Client: The target is a STAS/SEC14 domain-containing protein from an unclassified Hymenobacter.

Target sequence: MEALTRIVHRANGQPYCITECRPAEGWLQTTWLGFVTPADAEQGALAALQPLCQGPVAGLLNDNSQIKGPWFDSITWLKHVWAPQAERLGLRYIAHVAQPHTEDDMEALFERNPFGQSIDLQVFTLPEDAAAWLRDCLHHHAQPAEAPPSNPAKPQVTST

Starting minibinder: PPYSLEEMRELFEEALAEFGLDFEETPAARELNRELWENYGSVEDEEWVRRQLRWQAKEIKRAQ

Consultant: All structures and changes in binding discussed here are computed predictions, not measurements.

Client: What do Gln56Asp and Lys58Glu do together in the binder's third helix?

Consultant: Predicted affinity falls sharply, and no reliable bound arrangement emerges. In the parent sequence, Gln56 hydrogen-bonds to the backbone of target Lys68, and Lys58 forms a salt bridge with target Asp104. Added negative charge near that aspartate may be repulsive, but the two effects cannot be separated.

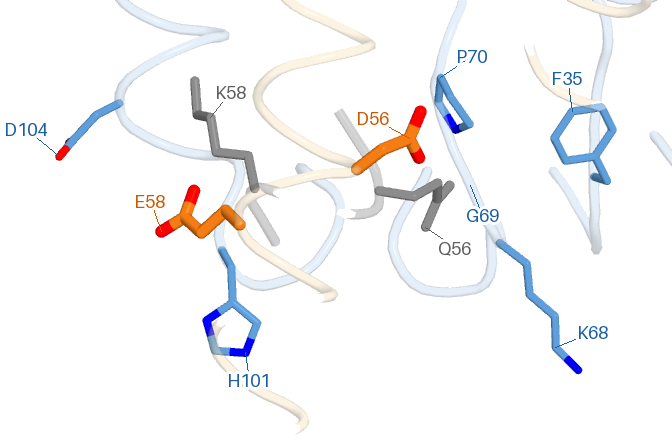
Gln56Asp and Lys58Glu near target Lys68 and Asp104, with old side chains gray, new ones orange and target residues blue. The close-ups each come from a single predicted structure, whose polar contacts are dashed; the text goes by what most predictions agree on, which may be fewer bonds.

Client: And Glu35Gln, in the second helix, with Lys58Phe?

Consultant: The pair is predicted to be very damaging, leaving the binder's placement uncertain. Binder Glu35 normally lies against target Phe35 and pairs with target Lys68. Both changes remove a charge that makes a salt bridge, which may explain the loss.

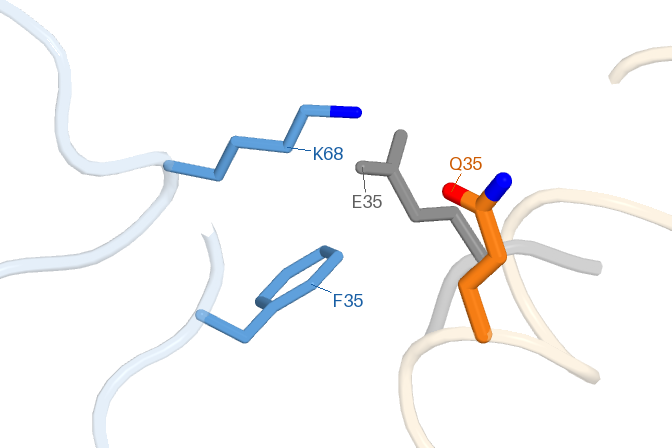
Glu35Gln beside target Phe35 and Lys68.

Client: What about Lys58Gln alone?

Consultant: It is predicted to be tolerated, with no real gain, so the parent sequence stays. Glutamine only grazes target Asp104. The lysine's salt bridge therefore seems dispensable, and its loss alone is unlikely to explain the previous mutants.

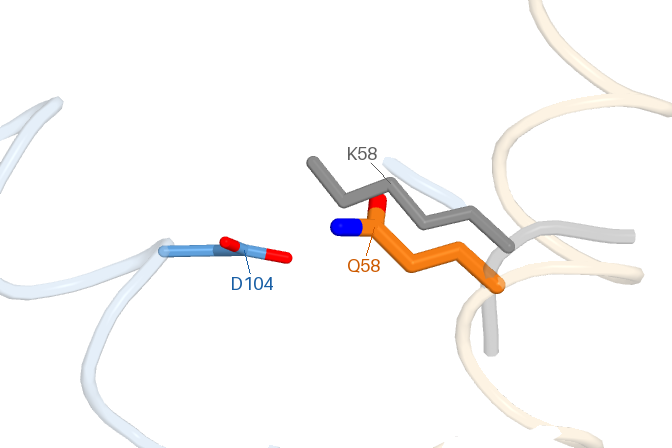
Lys58Gln with target Asp104.

Client: How does Gln56His fare?

Consultant: Predicted affinity rises, and this mutant becomes the parent sequence. Position 56 trades its hydrogen bond to the target's Lys68 backbone for contact with target Phe35, plausibly a good partner for a flat histidine ring. Binder Gln52 also settles against target Pro70, and binder Arg62 gains a salt bridge to target Glu103.

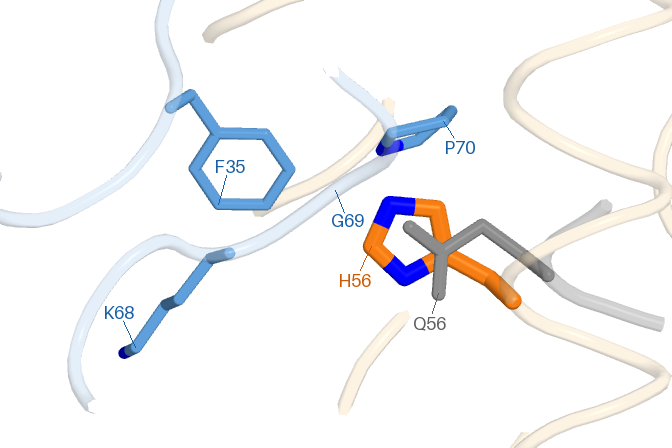
Gln56His among target Phe35, Lys68, Gly69 and Pro70.

Client: What happens with Leu36Trp in the second helix?

Consultant: It is expected to reduce affinity. Both side chains rest against target Phe35, so the contacts do not explain the drop. The bulkier ring may simply fit less well.

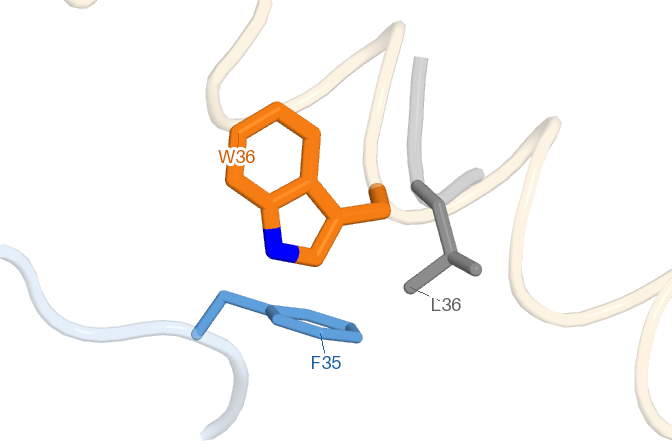
Leu36Trp next to target Phe35.

Client: And Arg51Val in the third helix?

Consultant: Predicted affinity holds about level, and the change is not kept. The salt bridge to target Asp73 disappears, and valine just brushes target Pro70. Binder Trp55 and Lys58 lose their bonds to target Asp104, while binder His56 gains contact with target Lys68. These polar links appear not to be essential.

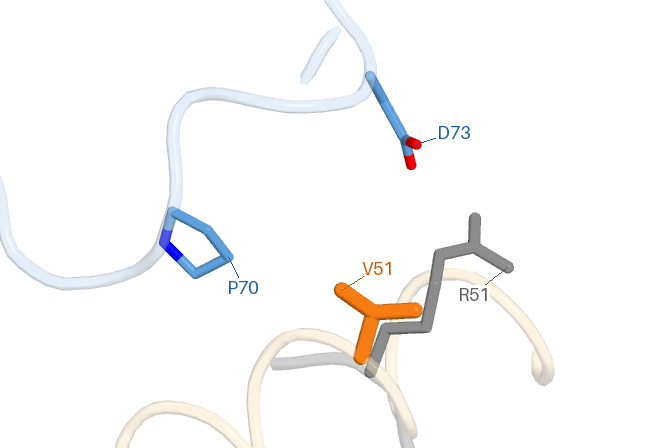
Arg51Val with target Pro70 and Asp73.

Client: Suppose that helix takes Trp55Pro and Arg62Ala?

Consultant: A large fall in affinity is predicted, with no dependable model of the complex. In the parent sequence, Trp55 covers target Gly69, Pro70 and Gln99 and hydrogen-bonds to Asp104. Arg62 touches target His101 and pairs with Glu103 and Asp104. Both side chains are lost, and proline may also disrupt the helix.

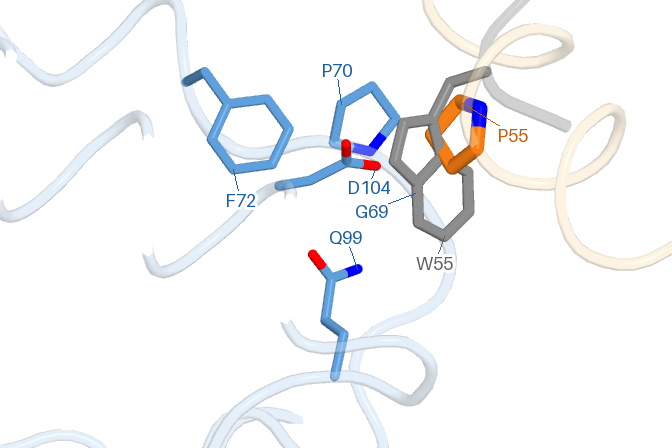
Trp55Pro laid onto the parent's pose, near target Gly69, Pro70, Gln99 and Asp104.

Client: What does Trp55Leu do by itself?

Consultant: It is expected to reduce affinity greatly, again without a credible bound position. Leucine is hydrophobic and suits helices, so the likely problem is losing the broad ring over target Gly69 and Pro70. The hydrogen bond seems secondary, since the Arg51Val mutant manages without it.

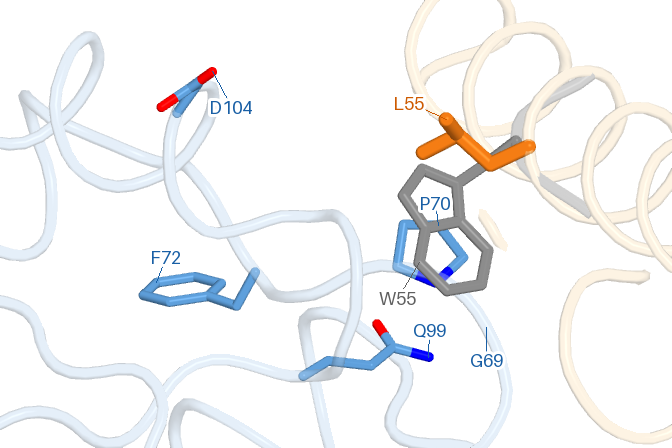
Trp55Leu near target Gly69, Pro70, Phe72, Gln99 and Asp104.

Client: How about Glu35His with Tyr40Phe, both in the second helix?

Consultant: Predicted affinity falls. His35 gives up the salt bridge to target Lys68 and hardly reaches target Phe35, whereas binder Phe40 keeps the tyrosine's contact with that ring. This hints at position 35, though neither change is isolated.

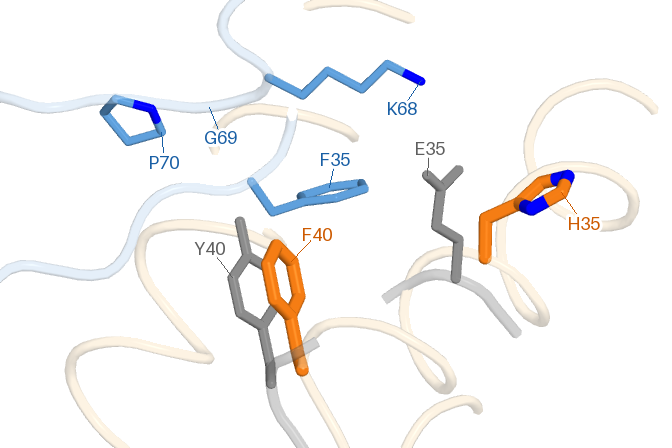
Glu35His and Tyr40Phe near target Phe35 and Lys68.

Client: What of Trp48Val in the third helix?

Consultant: This is predicted to be advantageous and joins Gln56His in the parent sequence. Tryptophan touches target Thr37 and Pro38 and hydrogen-bonds to Asp73; valine simply sits against Pro38 and Asp73. Binder Tyr40 now reaches target Thr37 and hydrogen-bonds to the Val36 backbone, while binder Gln52 bonds to the target's Pro70 backbone. The smaller side chain may let its neighbors seat more closely.

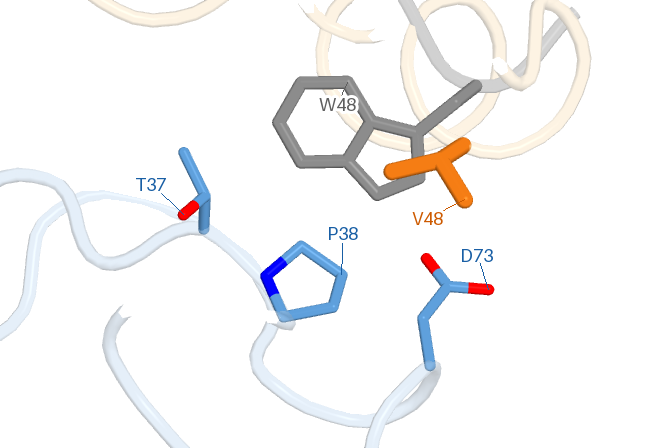
Trp48Val with target Thr37, Pro38 and Asp73.

Client: And Arg51Leu with His56Ala, in the same helix?

Consultant: Together they are predicted to be highly damaging. Leu51 loses the salt bridge to target Asp73, and Ala56 makes no lasting contact where histidine meets target Lys68. Binder Trp55 and Lys58 also release target Asp104. Since valine is tolerated at 51 in an earlier parent, losing histidine is the likelier cause, though that remains an inference.

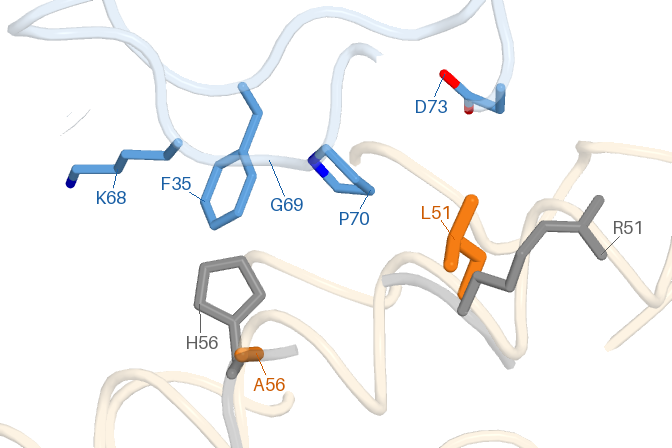
Arg51Leu and His56Ala near target Phe35, Lys68, Pro70 and Asp73.

Client: What is the effect of Gln52Arg, also in the third helix?

Consultant: Predicted affinity drops. Arginine keeps the glutamine's contacts with target Pro70, adding a salt bridge to Asp73 and a hydrogen bond to the Val36 backbone. However, binder Tyr40 loses its own bond to that backbone and its contact with target Thr37. The two side chains may compete for one site.

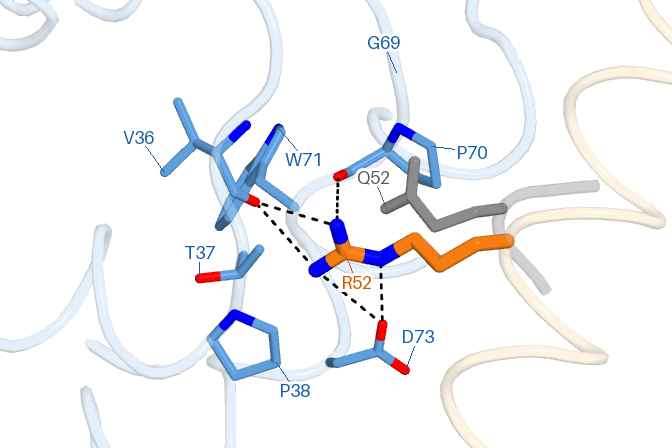
Gln52Arg near target Val36, Thr37, Pro70 and Asp73.

Client: Does Asn39His in the second helix matter?

Consultant: It is predicted to be neutral and is not carried forward. Histidine stays against target Phe35 and also reaches target Arg10, an extra contact that apparently adds little.

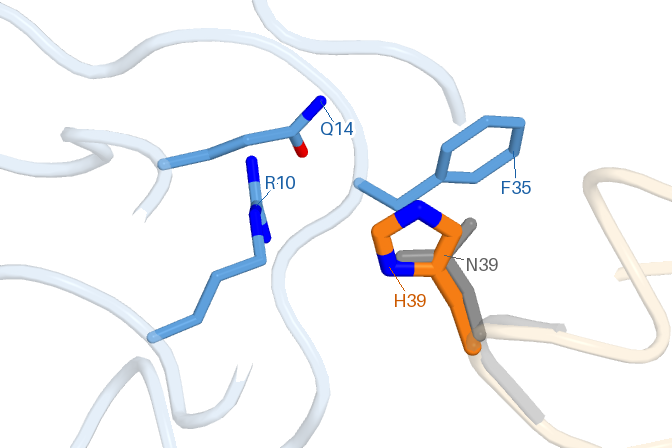
Asn39His with target Arg10, Gln14 and Phe35.

Client: And Arg62Gly, near the binder's C-terminus?

Consultant: Predicted affinity is essentially unchanged, so the parent sequence stands. Glycine abandons the contact with target His101 and the salt bridges to Glu103 and Asp104. Such pairs at a helix end may be too exposed to water to contribute much.

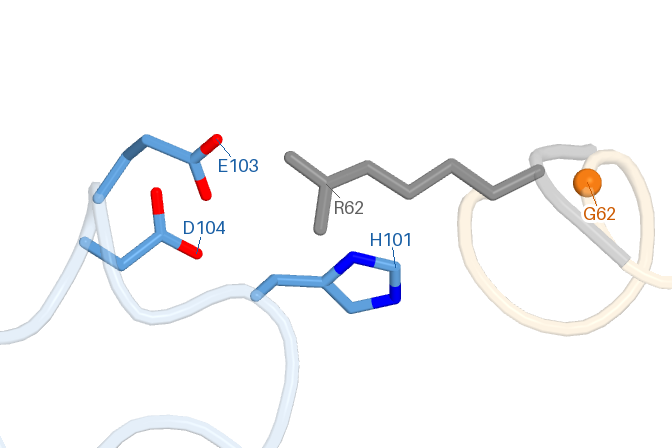
Arg62Gly near target His101, Glu103 and Asp104.

Client: What about Val48Arg?

Consultant: Predicted affinity falls steeply, and no convincing complex is modelled. Valine lies against target Pro38 and Asp73. Although arginine could in principle pair with that aspartate, a long, charged side chain probably suits this spot poorly; even bulky, uncharged tryptophan keeps a defined bound position.

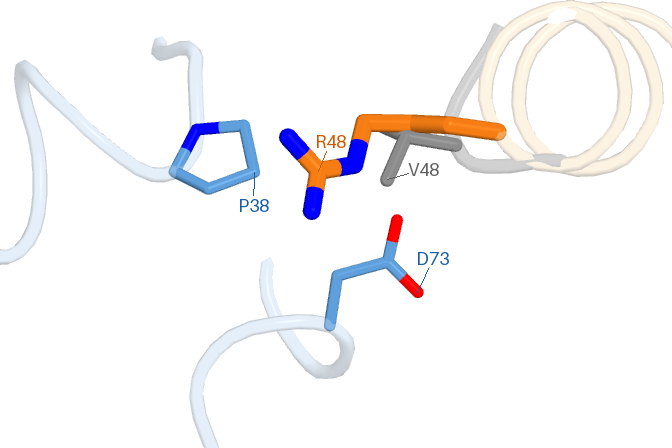
Val48Arg beside target Pro38 and Asp73.

Client: How do Tyr40Phe and Gln52Arg behave together?

Consultant: They are expected to enhance affinity, and both are kept. Phe40 lies against target Phe35, Val36 and Thr37. Arg52 hydrogen-bonds to the target's Val36 backbone, rests on Pro70 and pairs with Asp73. Because Gln52Arg alone is unfavorable in the same parent, removing the tyrosine hydroxyl plausibly ends the competition for Val36. The gain comes despite losing the bonds from binder Glu35 to target Lys68 and from binder Trp55 to target Asp104.

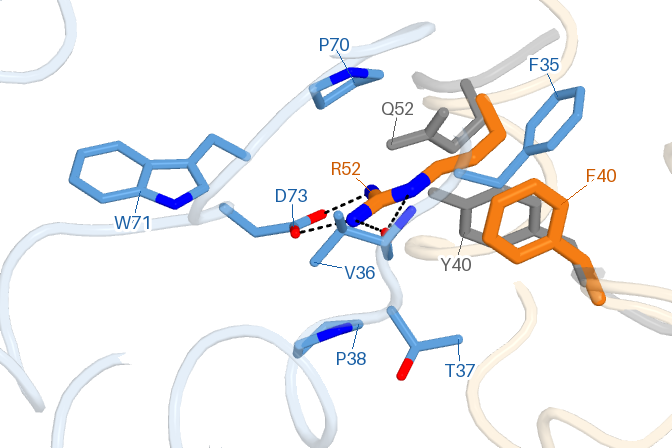
Tyr40Phe and Gln52Arg near target Phe35, Val36, Thr37, Pro70 and Asp73.

Client: Which design is best overall?

Consultant: That last mutant, carrying Tyr40Phe, Trp48Val, Gln52Arg and Gln56His. Its predicted affinity is far above the starting design's, and its interface is modelled with confidence.

Final sequence: PPYSLEEMRELFEEALAEFGLDFEETPAARELNRELWENFGSVEDEEVVRRRLRWHAKEIKRAQ

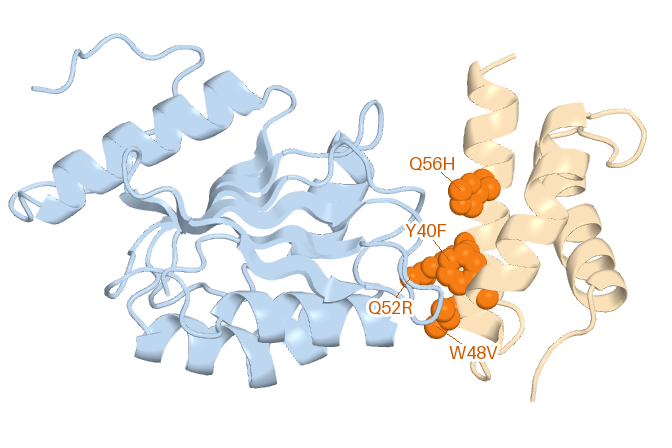
The final complex, with the target pale blue, the binder pale orange and the changed side chains as orange spheres.

Client: So what does this target want from a binder?

Consultant: The predictions favor close packing around target Phe35 and across the Lys68 to Pro70 loop. On the binder, that means the broad ring of Trp55 over the loop, His56 between Phe35 and Lys68, and leucine rather than tryptophan at 36. Glu35 and Asn39 complete the surface around target Phe35. Compact valine is preferred at 48, against target Pro38. Arg52 suits the target's Val36 backbone and Asp73 when position 40 is phenylalanine.

The salt bridges from binder positions 51, 58 and 62 each look dispensable. The predictions argue against shrinking Trp55, placing arginine at 48 or pairing Arg52 with Tyr40. Less certainly, since the evidence comes from paired changes, they discourage replacing Glu35, trimming His56 or adding acidic side chains at 56 and 58.